Designing a minibinder against a folate pathway pyrophosphokinase

The target is 2-amino-4-hydroxy-6-hydroxymethyldihydropteridine pyrophosphokinase, an enzyme of folate biosynthesis. The site is a largely hydrophobic patch spanning strands, loops and a helical segment.

Target sequence: MLAYIGLGSNLNHPKKQIKNALIALNYTKGIKVGGLSNMYQSKPIDGSKQPDYINAMCQVDTHLTALELLHVCQDIEIKQHRVREKKWSARTIDLDIIIYGVQVIVSTQLIIPHPKMMNRAFVLVPLAELEPNLKVPVLGPIQNLIDNLDTTKLVKL

Starting binder, 63 residues: MTPEERKRLKELSEELVEKIDTGEGTDEELIDIMAELQNNFPKKNKELVGKLFIKFLKKLASQ

Folding the sequences together gives this model.
Amino acid sequence: MLAYIGLGSNLNHPKKQIKNALIALNYTKGIKVGGLSNMYQSKPIDGSKQPDYINAMCQVDTHLTALELLHVCQDIEIKQHRVREKKWSARTIDLDIIIYGVQVIVSTQLIIPHPKMMNRAFVLVPLAELEPNLKVPVLGPIQNLIDNLDTTKLVKL
Amino acid sequence: MTPEERKRLKELSEELVEKIDTGEGTDEELIDIMAELQNNFPKKNKELVGKLFIKFLKKLASQ
């Protein structure tokens, strides 16, 4: 099963956090990292004075179910957070399942395609880099989704 | 599709749209309705279920 995982970080050397998460994914039994996009820099969504985000997209080949893959992603996020006592600290690493094969999944635990992908250039642009002709389940051709967004503030690194 | 399935599809579709449009549905209620639509009707009514899924995703994305 081919799945696409978005990676994001804005703390503690964000590029290194993304690389560490990719290594952790690839060392997980039942997951092999295949494709990797370039990294992209963008301003925080809410316009806050938080550091800029670094985002990337990876393709994984997996025998895990979508829910099992979600749990792996959550475990990696937890392990890369070293300072648990900062209850409002920004996230060291985010892992989001964007697409899982051609499946449409609707549950309280997981919704695929990822609900927020259609409004996020830092998801769509790196995904299109890996899959320029992708037809997103239900949502349609990825290029049409990108055409609806302002991508001019997203900086390829 | 049976008459019962057609009636259920209509009920779920109308409830989903109403709860989204009025803002009175919780995310969990919307997810439960959409899950039933997706799991039980996708083959026979792909266009309608697809349109409902897009409306549902837009609601969830607009938090």

All structures and binding effects here are computed rather than measured. Residues numbered above 100 belong to the target, and the rest to the binder.

Initially, binder helix 2 rests Ile31 against Ser107, Thr108 and Ile111, and gathers Met34, Ala35 and Gln38 around Val106. Helix 3 contributes Phe53, Ile54, Phe56, Leu57 and Leu60. Each design modifies the best design so far, and only improvements carry forward.

1. Val17Ile + Pro42Gly + Phe56Leu + Leu57Phe is predicted to bind more loosely than the start. Originally Phe56 lies against Val106 and Ile111, and Leu57 against Pro115, Met118 and Leu139, while positions 17 and 42 make no steady contact. The variant cannot be placed reliably, so disturbed helix 3 packing is only a plausible explanation.

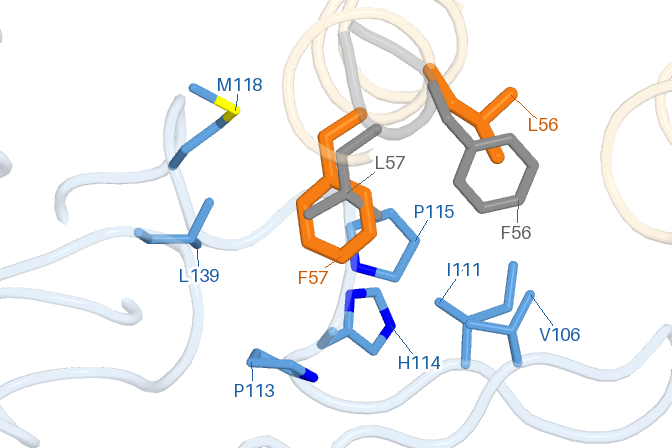
Leu57Phe and Phe56Leu, with old side chains gray and new ones orange, near target Val106, Ile111 and Pro115 in blue. In every panel, a dashed line is a polar contact in that particular model; the text counts only contacts that most of the models share.

2. Introduced into the starting design, Glu28Lys + Leu37Ile produces a predicted gain in binding. On helix 2, residue 28 only grazes Thr108 before and after, and residue 37 stays off the interface, so the contacts don't explain the gain. Both substitutions carry forward.

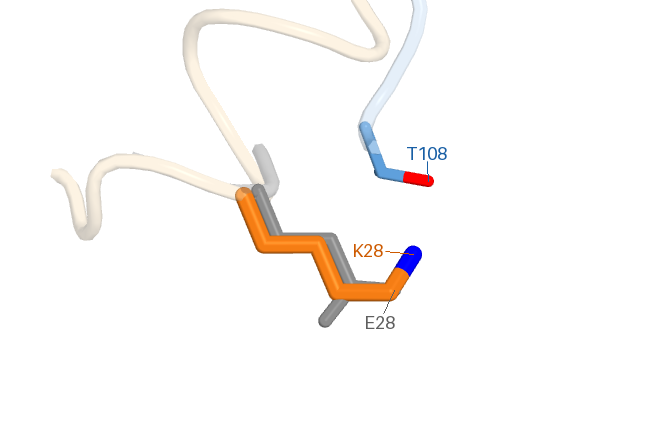
Glu28Lys beside target Thr108.

3. For Gln38Met + Phe56Ser, the computed verdict is strongly unfavorable. Gln38 normally meets Val104 and Val106, next to the Phe56 ring. The variant has no dependable pose. Trading that ring for a small polar group probably uncovers hydrophobic surface, though neither substitution is tested alone.

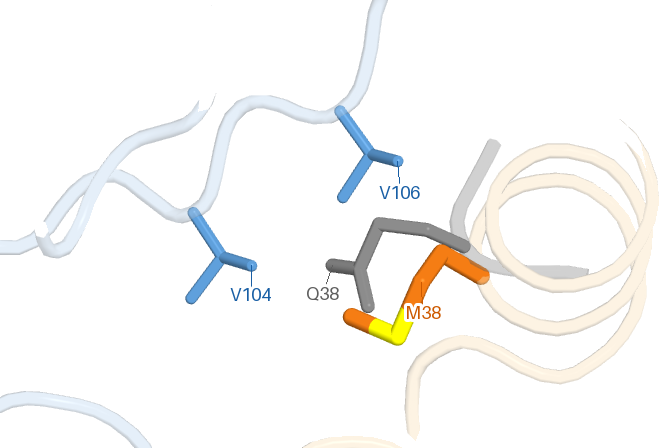
Gln38Met beside target Val104 and Val106.

4. With Leu57Ala, the predicted change in binding is a large increase. This helix 3 residue keeps Pro115 but gives up Met118 and Leu139. Meanwhile Phe53 gains Ile111 and Leu139, and Lys58 reaches Met118. The short side chain may let the helix settle so that its neighbors fit better. Ala57 is kept.

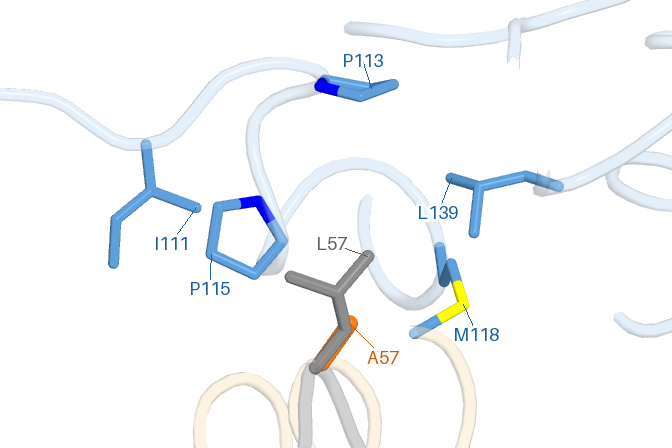
Leu57Ala with target Pro115, Met118 and Leu139.

5. The modelled affinity of Asp32Gly + Gly50Tyr + Phe53Leu + Phe56Ile comes out far behind the best design so far. Asp32 and Gly50 are peripheral, but Phe53 spans the patch from Val104 to Leu139, with Phe56 alongside. Losing both broad rings is a likely cause, although there is no trustworthy pose to check.

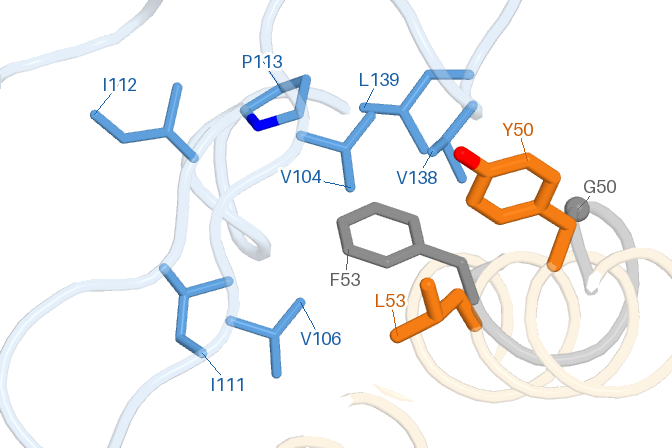
Phe53Leu and Gly50Tyr with target Val104, Val106, Pro113 and Val138.

6. The predicted interaction between the target and the Lys28His + Ala35Thr variant suffers. Residue 28 makes no lasting contact either way. Ala35 sits against Val106, whereas threonine hydrogen bonds to that residue's backbone. The bond may not repay the cost of fitting a branched, polar group there.

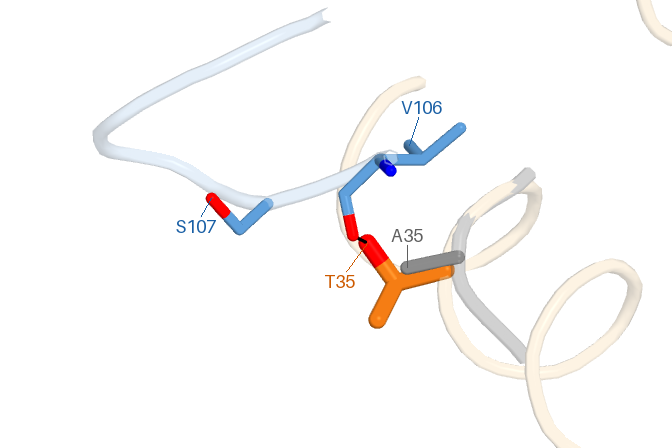
Ala35Thr beside target Val106 and Ser107.

7. Lys46Pro + Glu47Ala + Leu48Ile + Ala57Gln is expected to bind more loosely than the best design so far. Gln57 retains Pro115 and hydrogen bonds to the Pro113 backbone, and the Gln63 backbone bonds to Lys116, but Phe53 loses Ile111. Positions 46 to 48 stay off the target, though proline could distort helix 3.

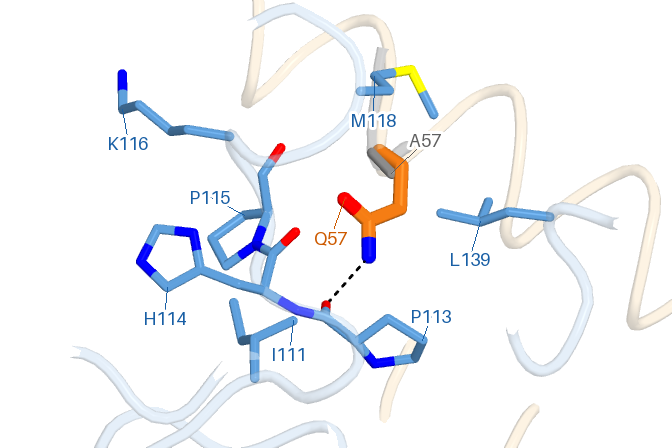
Ala57Gln with target Ile111, Pro113 and Pro115.

8. Introducing Thr22Ser + Gly50Asp + Ala57Phe + Lys58Arg produces essentially no net change in predicted binding. Phe57 extends from Pro115 to Pro113, His114, Met118 and Leu139, and Asp50 closes on Val138. Arg58 keeps Met118, which Ala61 also reaches, while residue 22 stays clear. However, Phe53 loses Ile111 and Leu139, so the gains may simply offset the losses.

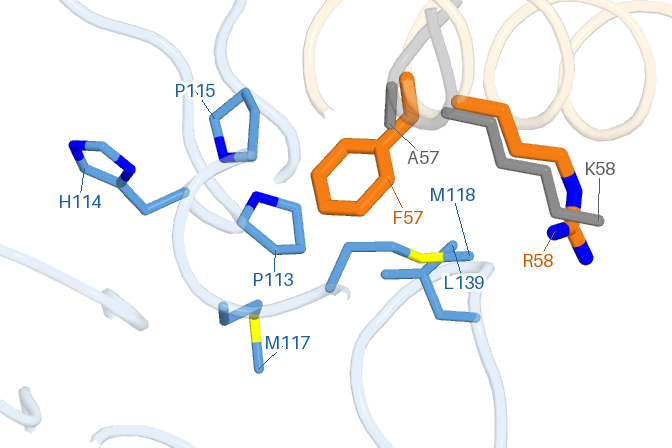
Ala57Phe and Lys58Arg with target Pro115, Met118 and Leu139.

9. For Ala35Gly + Gln38Arg + Ala57Gly + Ala61Gln, the computed call is strongly unfavorable. Arg38 preserves the old contacts, but Gly35 scarcely reaches Val106 and residue 61 leaves Lys116. Gly57 trades Pro115 packing for a backbone hydrogen bond to Lys116. Phe53 loses Val104, and Ile54 moves from Val138 to Met118 and Leu139, suggesting that helix 3 shifts.

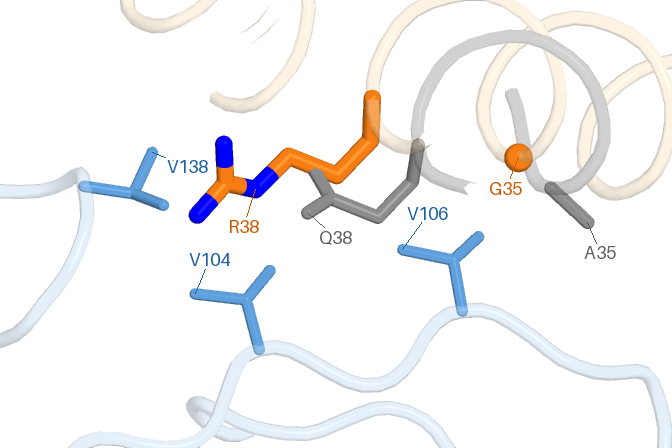
Gln38Arg and Ala35Gly with target Val104 and Val106.

10. With Asp32Glu, the expected change in binding is essentially none. Either acidic side chain just brushes Thr108 from helix 2, so the extra length apparently adds little.

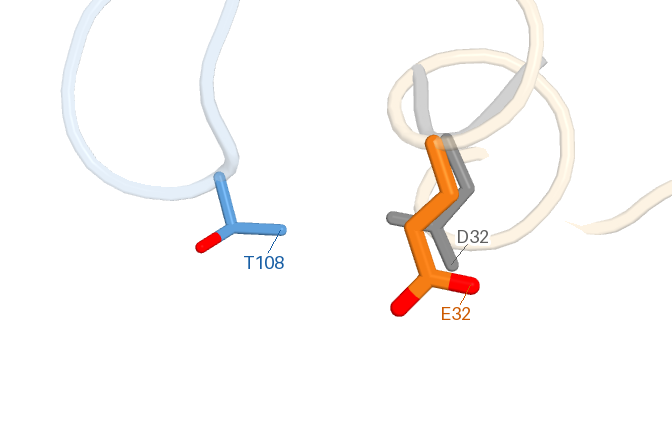
Asp32Glu beside target Thr108.

11. The predicted affinity of Lys28Glu + Ala35Gly + Ile54Leu + Ser62Asn comes out about even. Residue 28 stays clear, Gly35 eases off Val106, and Leu54 exchanges firm Val138 packing for light contact with Met118, Val138 and Leu139. Asn62 turns a glancing contact with Asn119 into a hydrogen bond, perhaps compensating.

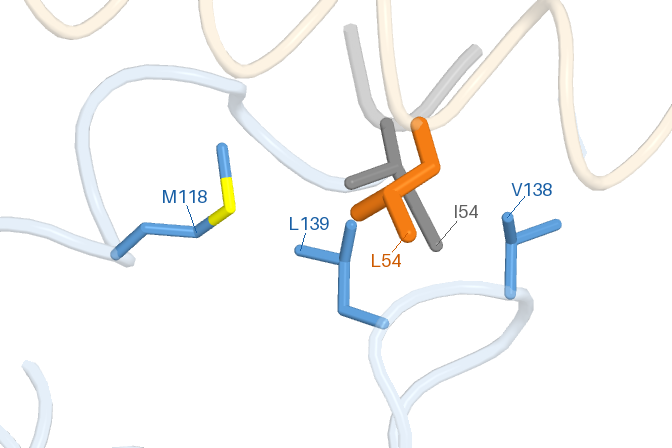
Ile54Leu with target Met118, Val138 and Leu139.

12. The modelled interaction with the Glu4Lys + Pro42Gly + Lys43Glu + Ile54Leu variant benefits. Leu54 again replaces Val138 packing with lighter, broader contact, and the other three make no steady target contact. The contacts don't explain the improvement, and no single substitution can claim it. All four carry forward.

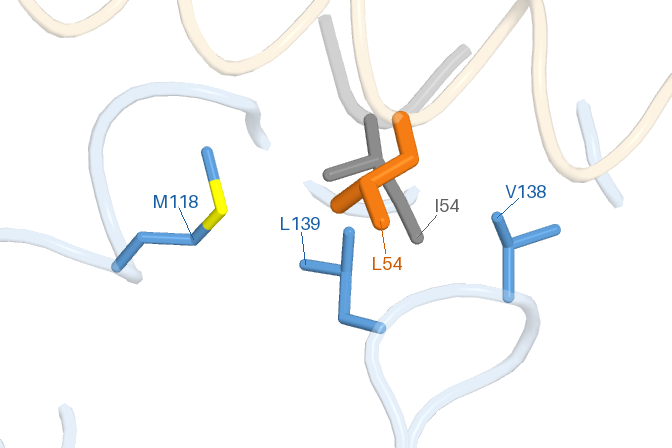
Ile54Leu beside target Met118, Val138 and Leu139.

13. Ala57Met is predicted to be looser than the best design so far. Methionine keeps Pro115 and adds Pro113 and Leu139, while Ala61 gains Met118. More contact does not help here, possibly because fixing a long, flexible chain in place has a cost.

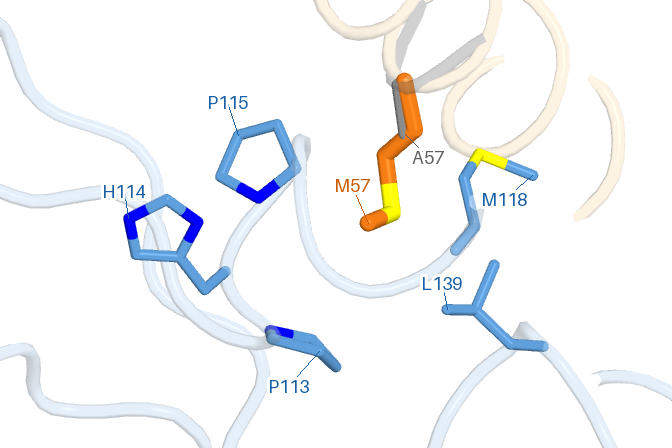
Ala57Met with target Pro113, Pro115 and Leu139.

14. Introducing Leu54Ile + Ala57Asn produces a large loss in computed binding. Ile54 regains its Val138 packing, and Asn57 touches Pro115 as alanine does. A polar amide may suit that nonpolar ring poorly, but the reversal at 54 could also contribute.

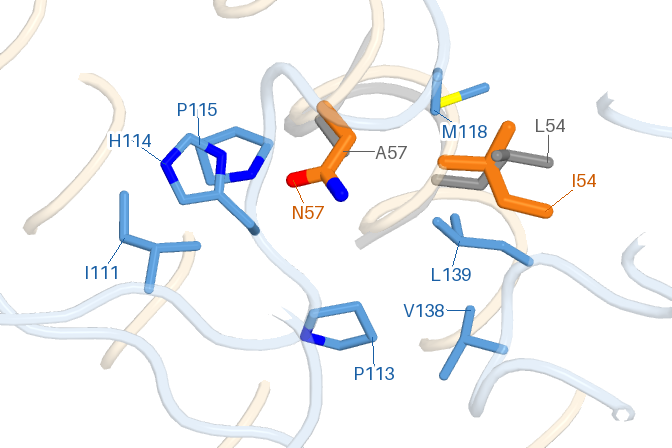
Ala57Asn and Leu54Ile with target Pro115, Met118 and Val138.

15. For Ala57Ile + Ala61Trp, the prediction is strongly unfavorable. Ile57 still meets Pro115, but residue 61 loses its backbone hydrogen bond to Asn119 and merely skims Pro115 and Lys116. Although Leu54 gains Met118, Lys58 loses it and Leu60 leaves Pro115. The combined bulk may lift the end of helix 3.

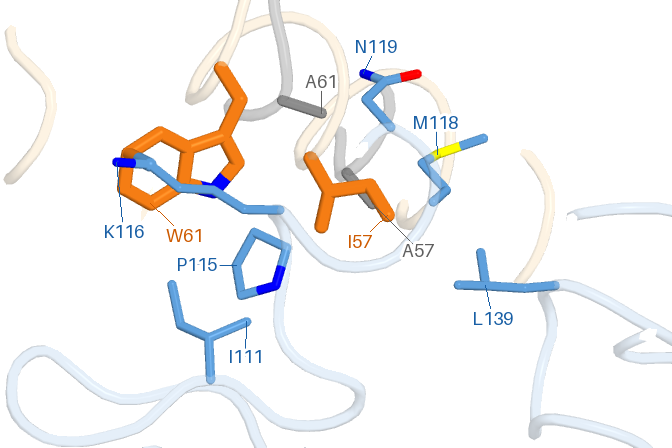
Ala57Ile and Ala61Trp with target Pro115, Lys116 and Asn119.

16. The predicted interaction with the Met34Phe + Phe56Tyr variant suffers greatly. Residue 34 stays on Val106, but Tyr56 hardly reaches Val106 and Ile111. Ile31 swaps Ile111 for Val106, Ala35 loses Val106, Phe53 gains Ile112, and Gln38 trades Val104 packing for a bond to its backbone. The two larger side chains may crowd this cluster.

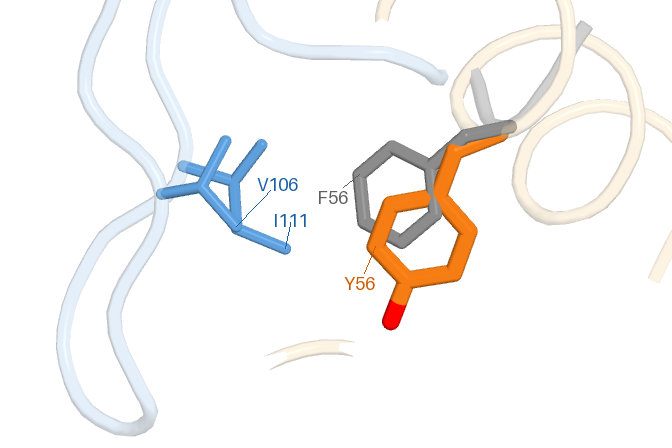
Phe56Tyr beside target Val106 and Ile111.

The best overall is design 12, predicted to bind far better than the start. It carries Glu4Lys + Glu28Lys + Leu37Ile + Pro42Gly + Lys43Glu + Ile54Leu + Leu57Ala, and its interface is modelled with confidence.

Final sequence: MTPKERKRLKELSEELVEKIDTGEGTDKELIDIMAEIQNNFGEKNKELVGKLFLKFAKKLASQ

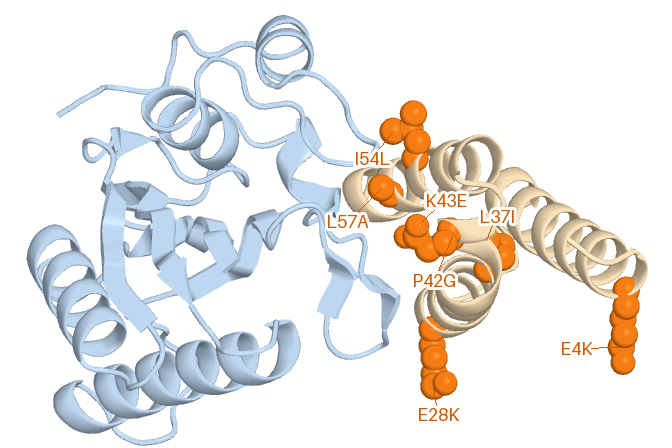
The final complex, with the target pale blue, the binder pale orange and side chains that differ from the start as orange spheres.

The predictions favor hydrophobic coverage of target Val104, Val106, Ile111 and Pro113. Binder Phe53 and Phe56 supply the rings, supported by Ile31, Met34, a small Ala35 and Gln38. Every design replacing either phenylalanine fares worse, though always alongside other substitutions. Further along, Ala57 and Leu60 cover Pro115, the long Lys58 side chain lies on Met118, and the Ala61 backbone bonds to Asn119.

The clearest preference is alanine over leucine or methionine at 57, where phenylalanine manages only a tie in combination. More tentatively, the predictions argue against glycine or polar side chains at 57, large residues at 61, and adding hydrogen bonds at the expense of existing packing.